Side-chain requirements of a minibinder against a Sushi domain-containing protein

The binder covered a surface of the target, a Sushi domain-containing protein, that was built mainly from strands, together with adjoining loops and part of a helix. Nonpolar side chains lay there among polar and charged ones, and the 63-residue minibinder faced them with its first and third helices and its C-terminus. Every verdict on binding, like every structure, came from computation rather than measurement.

Target sequence: MMRDNLCFQPQCPMPLYQSLKGRYFVGLSRAEFGDGLCAWAGLFNPPHSGVLLFANVFTVGNVTEIPFSFQIWLNAEVSGTAKPTEMQSPSNTAICPLPRPRIRFLYAENVDGEPTGGTEIFGRRCPGETTIVSEEDGKFICPPGGNFLINCLPPETSAEKIVVRVAFGWWEEPC

Starting binder sequence: DDEADYEQFIELLKVYFRIRKKYGKNSPEAKAWFEKMKREVAKVKNPELRAMMESALEPLEIQ

Modelled complex:
Amino acid sequence: MMRDNLCFQPQCPMPLYQSLKGRYFVGLSRAEFGDGLCAWAGLFNPPHSGVLLFANVFTVGNVTEIPFSFQIWLNAEVSGTAKPTEMQSPSNTAICPLPRPRIRFLYAENVDGEPTGGTEIFGRRCPGETTIVSEEDGKFICPPGGNFLINCLPPETSAEKIVVRVAFGWWEEPC
Amino acid sequence: DDEADYEQFIELLKVYFRIRKKYGKNSPEAKAWFEKMKREVAKVKNPELRAMMESALEPLEIQ
Repeated sequence: MMRDNLCFQPQCPMPLYQSLKGRYFVGLSRAEFGDGLCAWAGLFNPPHSGVLLFANVFTVGNVTEIPFSFQIWLNAEVSGTAKPTEMQSPSNTAICPLPRPRIRFLYAENVDGEPTGGTEIFGRRCPGETTIVSEEDGKFICPPGGNFLINCLPPETSAEKIVVRVAFGWWEEPC
Repeated sequence: DDEADYEQFIELLKVYFRIRKKYGKNSPEAKAWFEKMKREVAKVKNPELRAMMESALEPLEIQ
């Protein structure tokens, strides 16, 4: 019965499959930036974590009226004071004991400068009071030592404070 | 069957990342294994599962 989660069903979406296995996680951060300073939030796979990270979805929620652009990075090198989010959970809370992630959801606010190293793979604009949703469907795979990161850029046209909420959904595959 | 195909994909990925770490992502060894992964993914019969795997291979060359 449980061995048929993907087999012989018309469709079993991968996030549901991973959630049933206790391998899917969600998290949220809230950060301030602006006036020439960035904010970032990312999923970091520590060295020797024992897992592959599959980034499934992220959202960028602009709490303020000031639009800004944001970048997506693979294997970024970041500065600022990294903080772990306290707002994360396994998606499947019916499993006892609760699954715990090996991936670290870190964020930083009011960061001077953009990420370095790694690869910026695309950018998007986030209008005021808008949430941008990007479904990645697990296609960004990060081994131990890698990361998947969102960097929010301060607009040149305003010095006002911006508040952003970044959320991730991801799964982890033991390796 | 789909579960076996998924598990094979994960094993191929594990070997790929070990090769990348040891020899570098631009090494002949890493490129050869990557081509092997593409061939094995192409054999996956379930089209939804195959599409997920194929989309996952594209960004690996960027990293």

Each variant was made from the running best, initially the starting design. The first placed tyrosine at the binder's Phe17, a first-helix residue resting against the target's Leu52, Ile141 and Pro143. The change greatly decreased predicted affinity. No reliable pose emerged, perhaps because this nonpolar patch offered the added hydroxyl no partner.

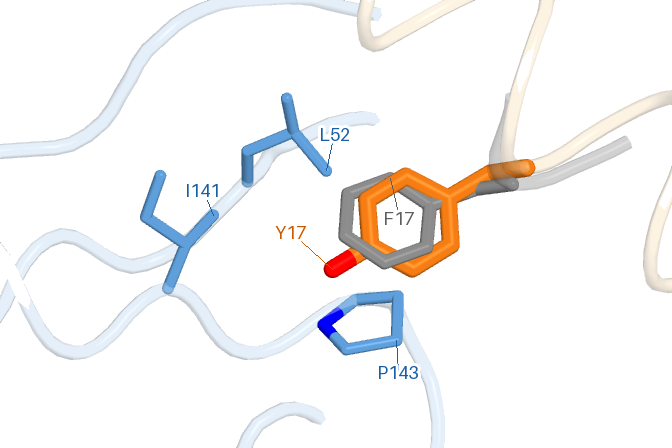
Tyrosine (orange) in place of Phe17 (gray), with the target's Leu52, Ile141 and Pro143 in blue. In every panel, a dashed line is a polar contact in that particular model; the text follows the consensus of the predictions, so the two can differ.

Serine was tried in place of Pro59, which touched the target's Lys139 and Phe140 from the third helix. The computed verdict was beneficial, and the mutation was carried forward. Ser59 still met Phe140 and hydrogen-bonded to the Lys139 backbone, while the binder's Gln63 reached the target's Leu74. Removing a proline, which lacks the amide hydrogen used in helical bonding, may have mattered more than the new bond.

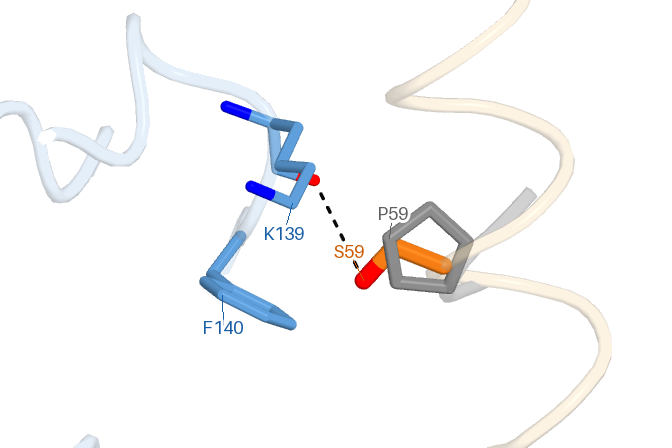
Serine in place of Pro59, beside the target's Lys139 and Phe140.

Asparagine in place of Tyr6 was paired with valine in place of Gln63. Tyr6, in the first helix, lay against the target's Met14 and Glu173 and hydrogen-bonded to its Gln18, Trp171 and Glu173; the terminal Gln63 touched the target's Leu74 and bonded to its Ile141 backbone. The variant was predicted to bind far less strongly than the running best. It could not be placed with confidence, and either loss might have been responsible.

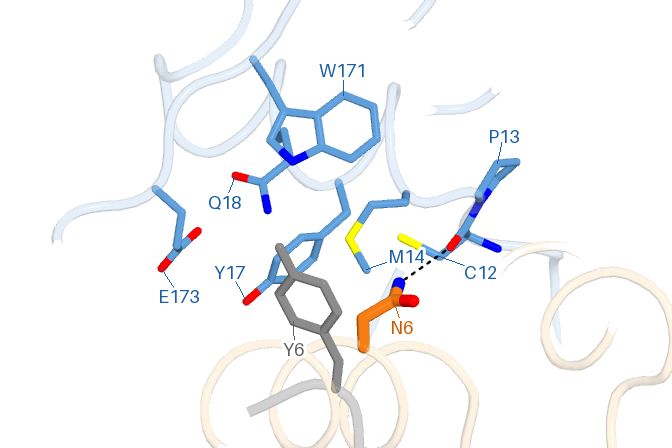
Asparagine in place of Tyr6, near the target's Met14, Gln18, Trp171 and Glu173.

Aspartate in place of Gln63 altered only the terminal residue, the partner of the target's Leu74 and Ile141. Modelled binding came out weaker than for the running best. Asp63 exchanged those contacts for a hydrogen bond to the target's Asn75, suggesting that a shorter, charged side chain could not stand in for glutamine.

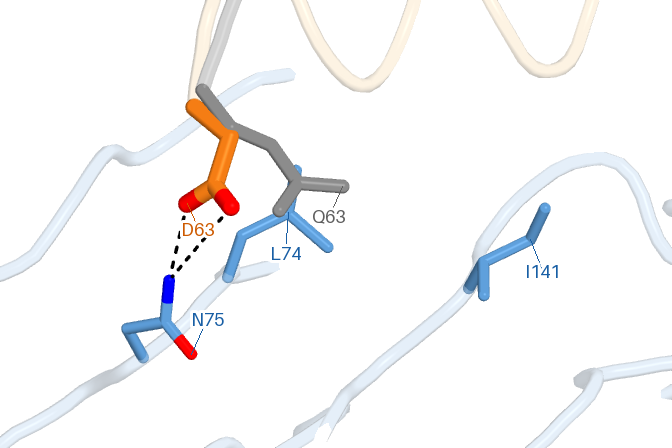
Aspartate in place of Gln63, with the target's Leu74, Asn75 and Ile141.

Serine was introduced in place of Ile10, a first-helix residue lying against the target's Phe54 and Glu173. Following this mutation, the complex showed severely impaired binding in the prediction. No dependable arrangement was found; a small polar side chain probably covered this surface too poorly.

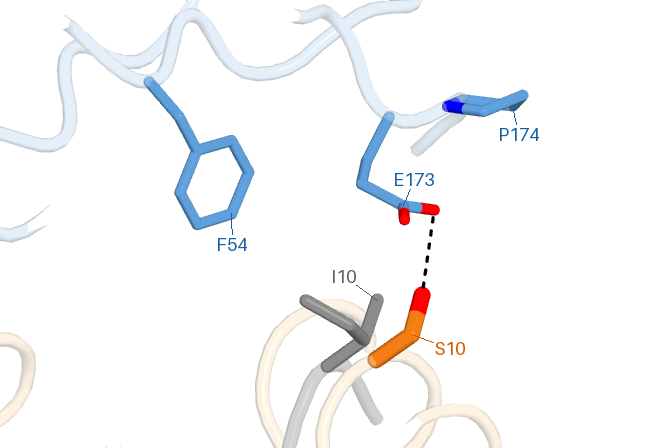
Serine in place of Ile10, near the target's Phe54, Glu173 and Pro174.

Glutamate in place of Asp2 lengthened a residue that only grazed the target's Gln11 from the start of the first helix. The prediction was that binding would stay about the same, and the mutation was not kept. Glu2 made no lasting contact, as suited a peripheral position with its charge unchanged.

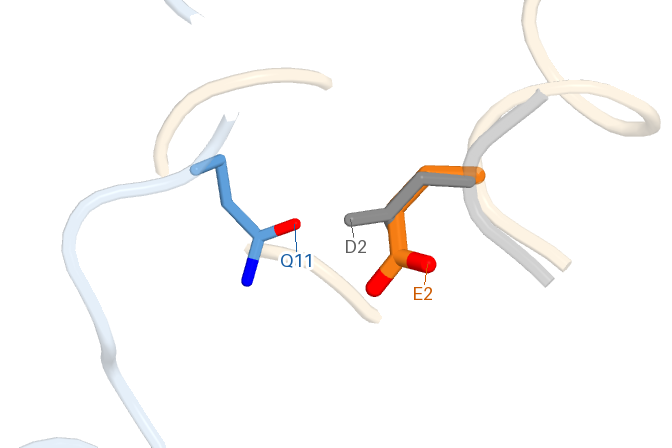
Glutamate in place of Asp2, with the target's Gln11.

Phenylalanine in place of Leu13 accompanied asparagine in place of Ser59. Leu13, in the first helix, met the target's Leu52, Phe54 and Ile141, while Ser59 engaged its Lys139 and Phe140. Together the changes sharply lowered predicted affinity. The pose was uncertain, and although a rigid ring might have crowded the nonpolar patch, neither mutation was tested alone.

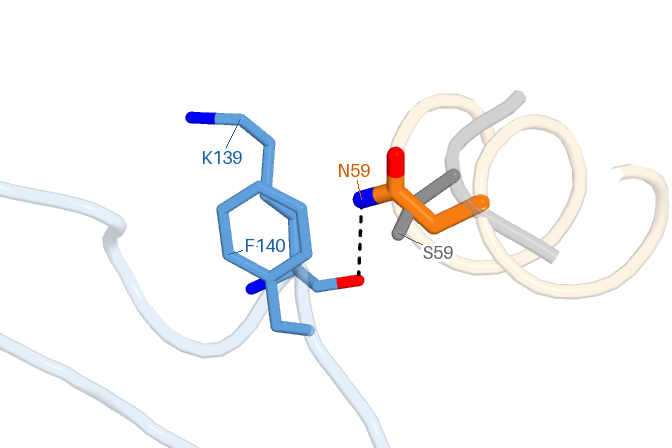
Asparagine in place of Ser59, beside the target's Lys139 and Phe140.

Another variant carried phenylalanine in place of Lys14, which touched the target's Cys175 from the first helix, and methionine in place of Phe17, which covered the target's Leu52, Ile141 and Pro143. The computation judged the pair strongly detrimental. No trustworthy complex was obtained, so the lost positive charge and the lost ring at position 17 both remained possible causes.

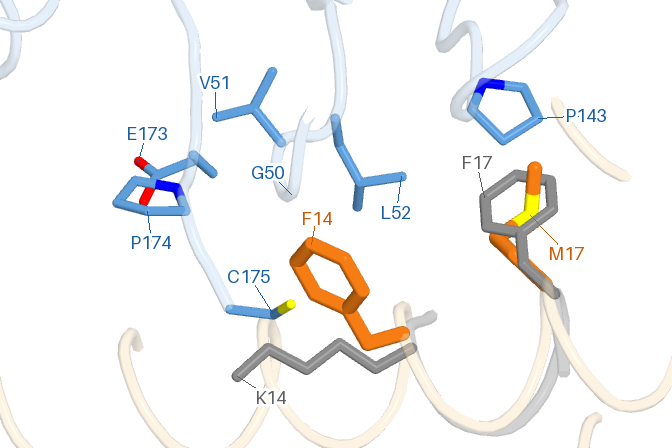
Phenylalanine in place of Lys14 and methionine in place of Phe17, near the target's Leu52, Pro143 and Cys175.

Glutamine was tried in place of Ala56, whose methyl group sat against the target's Lys139 and Ile141 from the third helix. This variant was expected to bind less strongly than the running best. Gln56 added contacts with the target's Phe54 and Gly138, including a hydrogen bond to the glycine backbone. Elsewhere, the binder's Met52 reached the target's Met14, but the binder's Ser55 left Lys139. The extra bulk may have displaced a closely seated helix.

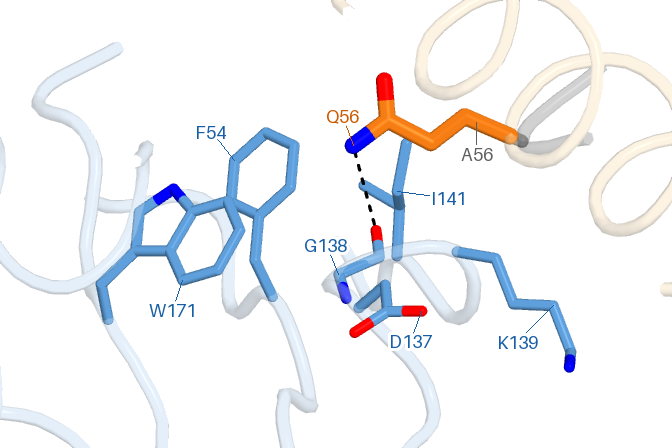
Glutamine in place of Ala56, with the target's Phe54, Gly138, Lys139 and Ile141.

Leucine in place of Glu3 was combined with valine in place of Ile10, both in the first helix. Glu3 touched and hydrogen-bonded to the target's Tyr17, and Ile10 met its Phe54 and Glu173. Predicted binding came out stronger, and both mutations entered the running best. Leu3 lay against Tyr17, Val10 touched only Glu173, and the binder's Ser59 lost its bond to the target's Lys139. A nonpolar partner for the tyrosine ring or an easier fit at position 10 could have explained the gain.

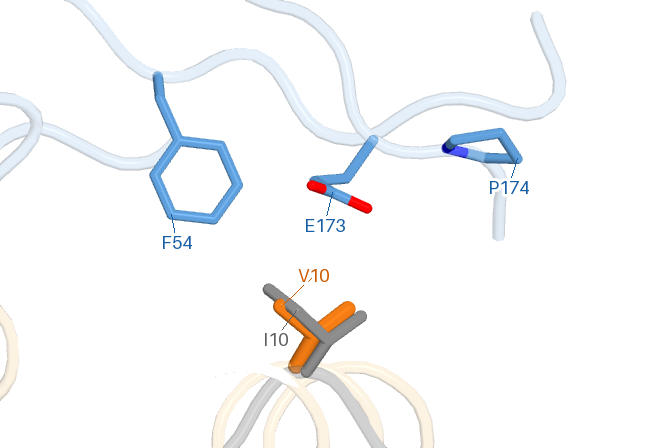
Valine in place of Ile10, beside the target's Phe54, Glu173 and Pro174.

Leucine was then put in place of both Ala56, next to the target's Lys139 and Ile141, and Gln63, which engaged its Leu74 and Ile141 backbone. Following these mutations, computed binding was greatly impaired. The binder found no convincing position, plausibly because it both gained bulk at 56 and lost the amide at 63.

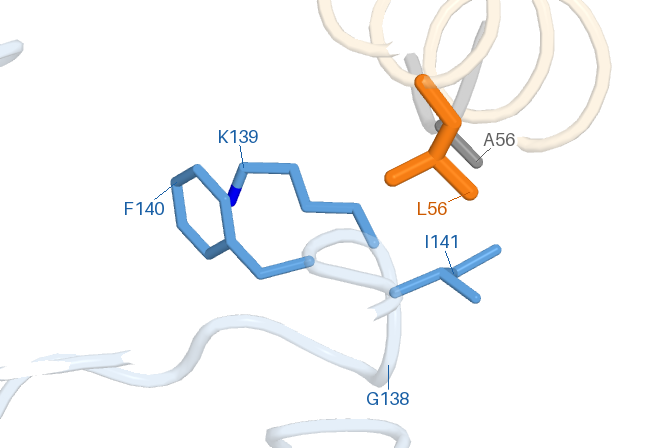
Leucine in place of Ala56, with the target's Gly138, Lys139, Phe140 and Ile141.

Arginine in place of Lys14 came with leucine in place of Ile62. Lys14 at this stage touched the target's Cys175 and hydrogen-bonded to its Pro174 backbone. Ile62, ending the third helix, met the target's Leu74 and Ile121 and bonded through its own backbone to the target's Thr119. Binding was predicted to improve, and both mutations were retained. Arg14 preserved the lysine's contacts and added a salt bridge to the target's Glu173, whereas Leu62 kept Thr119 and Ile121 but left Leu74. The bridge offered a plausible explanation, although its contribution was not isolated.

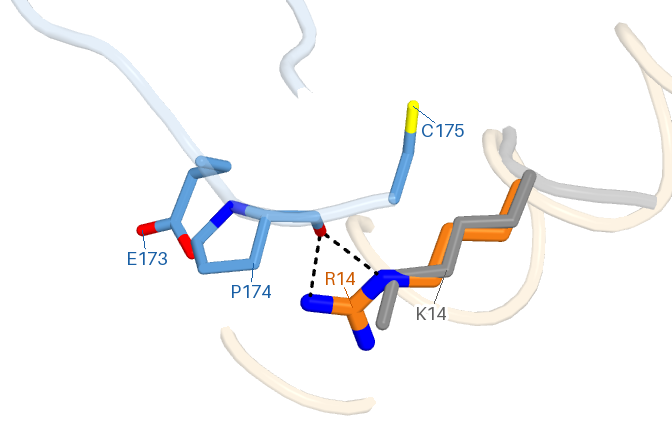
Arginine in place of Lys14, beside the target's Glu173, Pro174 and Cys175.

Tryptophan in place of Tyr6 enlarged the ring that lay on the target's Met14 and bonded to its Gln18, Trp171 and Glu173. The change decreased modelled affinity. Trp6 touched the target's Met14, Phe54, Trp171 and Glu173 but hydrogen-bonded only to Glu173. The binder's Leu13 and Met52 gained contacts, while its Arg14 lost the salt bridge. Broader packing apparently could not repay the lost polar interactions.

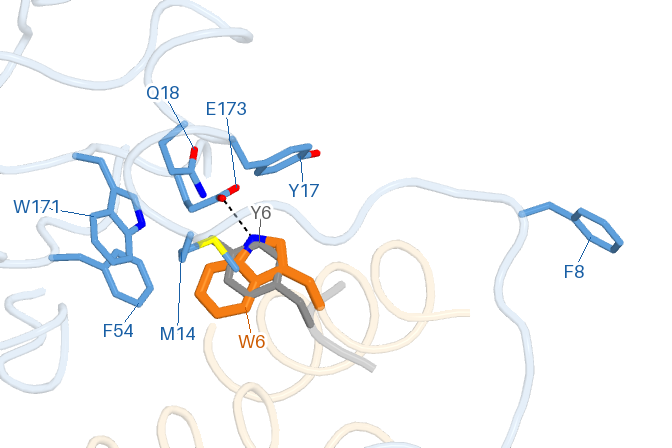
Tryptophan in place of Tyr6, among the target's Met14, Gln18, Phe54, Trp171 and Glu173.

Aspartate in place of Glu7 was tested with isoleucine in place of Val10. Within the first helix, Glu7 only brushed the target's Tyr17, and Val10 rested on its Glu173. The predicted effect was strongly detrimental. Asp7 had no stable contact, Ile10 regained the target's Phe54, and the binder's Arg14 lost its bridge to Glu173. The larger residue at 10 may have disturbed that glutamate, though aspartate might also have destabilized the helix.

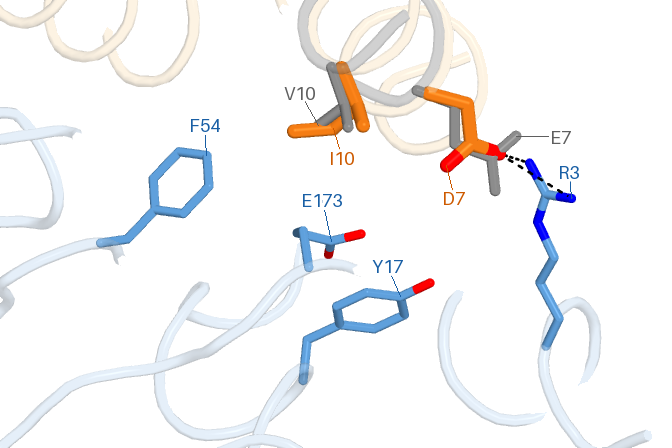
Isoleucine in place of Val10 and aspartate in place of Glu7, with the target's Tyr17, Phe54 and Glu173.

Leucine in place of Arg20 and glutamate in place of Leu60 changed residues of the first and third helices that lightly touched the target's Pro143 and Ile141, respectively. The variant was computed to bind much less strongly than the running best. Leu20 made no persistent contact, and Glu60 still skimmed Ile141. However, the binder's Leu62 left the target's Thr119 and Ile121, and Gln63 switched its hydrogen bond from the target's Ile141 to Asn75. One or both original residues may therefore have helped position the binder's C-terminus.

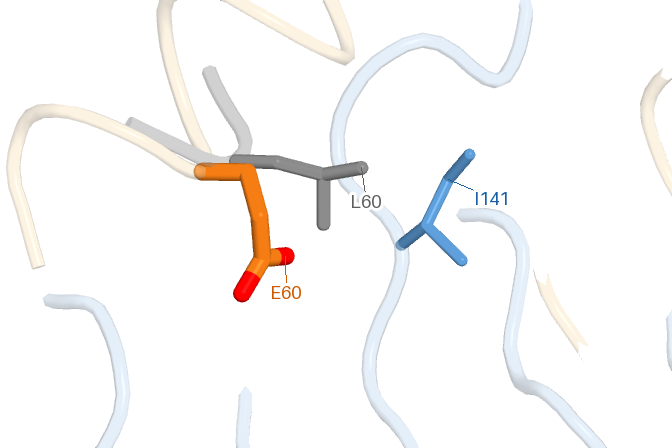
Glutamate in place of Leu60, near the target's Ile141.

Methionine in place of Phe9 was joined by glutamate in place of Arg14. Phe9 met the target's Ile141 from the first helix, and Arg14 engaged the target's Glu173, Pro174 and Cys175. The resulting complex showed a large loss of predicted binding. No reliable pose was available, but repulsion between the binder's new glutamate and Glu173 seemed likely, perhaps compounded by removal of the ring.

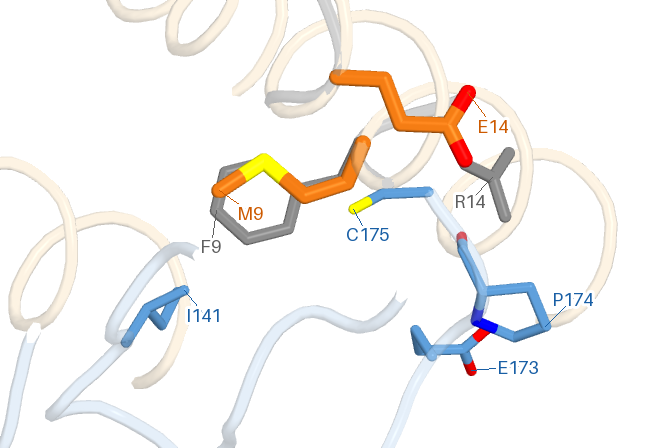
Glutamate in place of Arg14 and methionine in place of Phe9, laid onto the earlier design's pose, with the target's Ile141, Glu173, Pro174 and Cys175.

Phenylalanine was put in place of both Asp2, now grazing the target's Pro10, and Tyr6, the hydrogen-bonding partner of its Gln18, Trp171 and Glu173. With these introduced, binding was expected to weaken greatly. Both rings touched the target's Met14, and Phe6 also met its Phe54 and Glu173, but the tyrosine's hydrogen bonds and the binder's Arg14 salt bridge disappeared. This suggested a need for the hydroxyl, without excluding harm from Phe2.

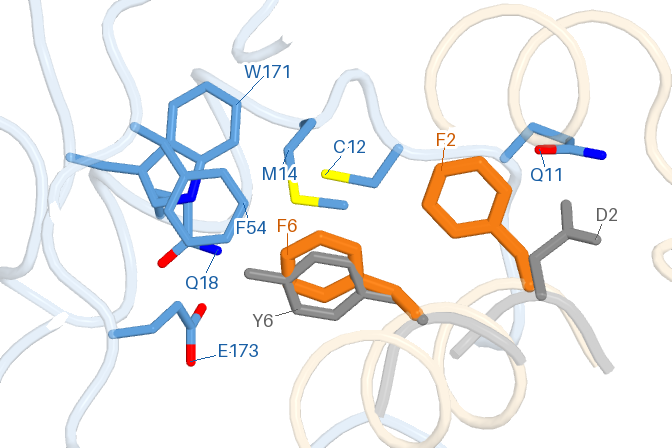
Phenylalanine in place of Tyr6 and Asp2, near the target's Met14, Gln18, Phe54, Trp171 and Glu173.

Tryptophan was tried in place of Ser59, which lay against the target's Phe140. The change left predicted affinity essentially unaltered and was not adopted. Trp59 kept Phe140 and reached the target's Ile121, which the binder's Leu62 relinquished, while the binder's Met52 gained the target's Lys139. The position seemingly had room for bulk, with gains and losses cancelling.

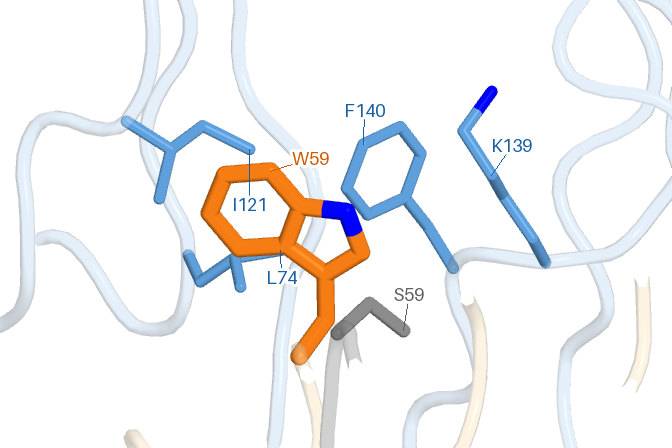
Tryptophan in place of Ser59, with the target's Leu74, Ile121, Lys139 and Phe140.

Valine in place of Phe9, which touched the target's Ile141, was paired with proline in place of Leu62, which engaged its Thr119 and Ile121. The computed verdict was strongly detrimental. Neither new residue held a contact, and although the binder's Met52 gained the target's Lys139, the binder's Leu13 and Phe17 both left Ile141, with Leu13 also losing the target's Phe54. A smaller side chain may have loosened the nonpolar cluster, and proline may have distorted the helix end.

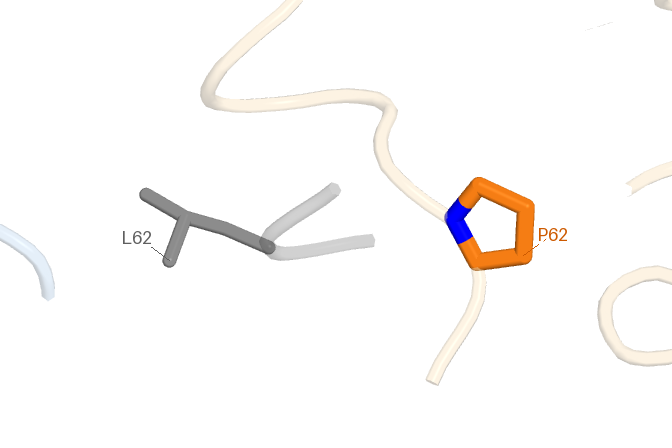
Proline in place of Leu62, with the old binder laid onto the new pose and no target residue close enough to be drawn.

The best design overall thus carried Leu3, Val10, Arg14, Ser59 and Leu62. It was predicted to bind far better than the starting design, and its interface was modelled with confidence.

Final binder sequence: DDLADYEQFVELLRVYFRIRKKYGKNSPEAKAWFEKMKREVAKVKNPELRAMMESALESLELQ

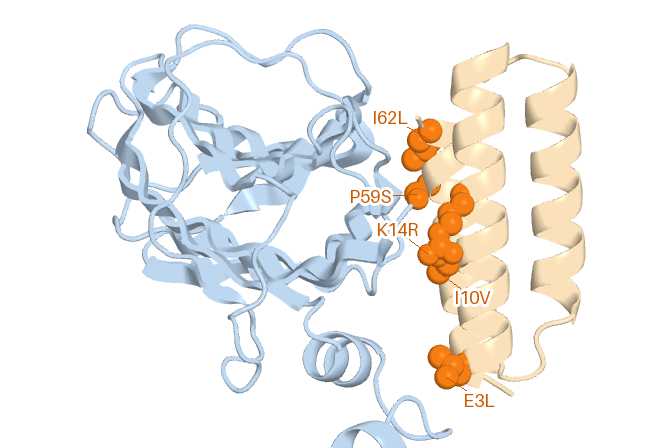
The whole final complex, with the target pale blue, the binder pale orange and the side chains that differ from the start as orange spheres.

The predictions favored a binder that surrounded the target's Glu173 with tyrosine at position 6, also bonding to the target's Gln18 and Trp171, a compact nonpolar valine at 10, and a salt-bridging arginine at 14. They also favored a nonpolar cover for the target's Leu52, Phe54, Ile141 and Pro143, supplied by the binder's Phe9, Leu13 and Phe17, with a small alanine at 56. At the margins, the preferred design set leucines at 3 and 62 against the target's Tyr17 and Ile121, and glutamine at 63 against its Leu74 and Ile141 backbone. Position 59 accepted serine or tryptophan, and position 2 either acidic residue.

Single mutations argued against tryptophan at 6, serine at 10, tyrosine at 17, glutamine at 56, proline at 59 and aspartate at 63. Paired mutations cautioned, less conclusively, against negative charge at 14, proline at 62, and replacing the binder's Arg20 and Leu60 merely because they made little contact. Added packing was not favored in the predictions when it came at the expense of the polar network around the target's Glu173.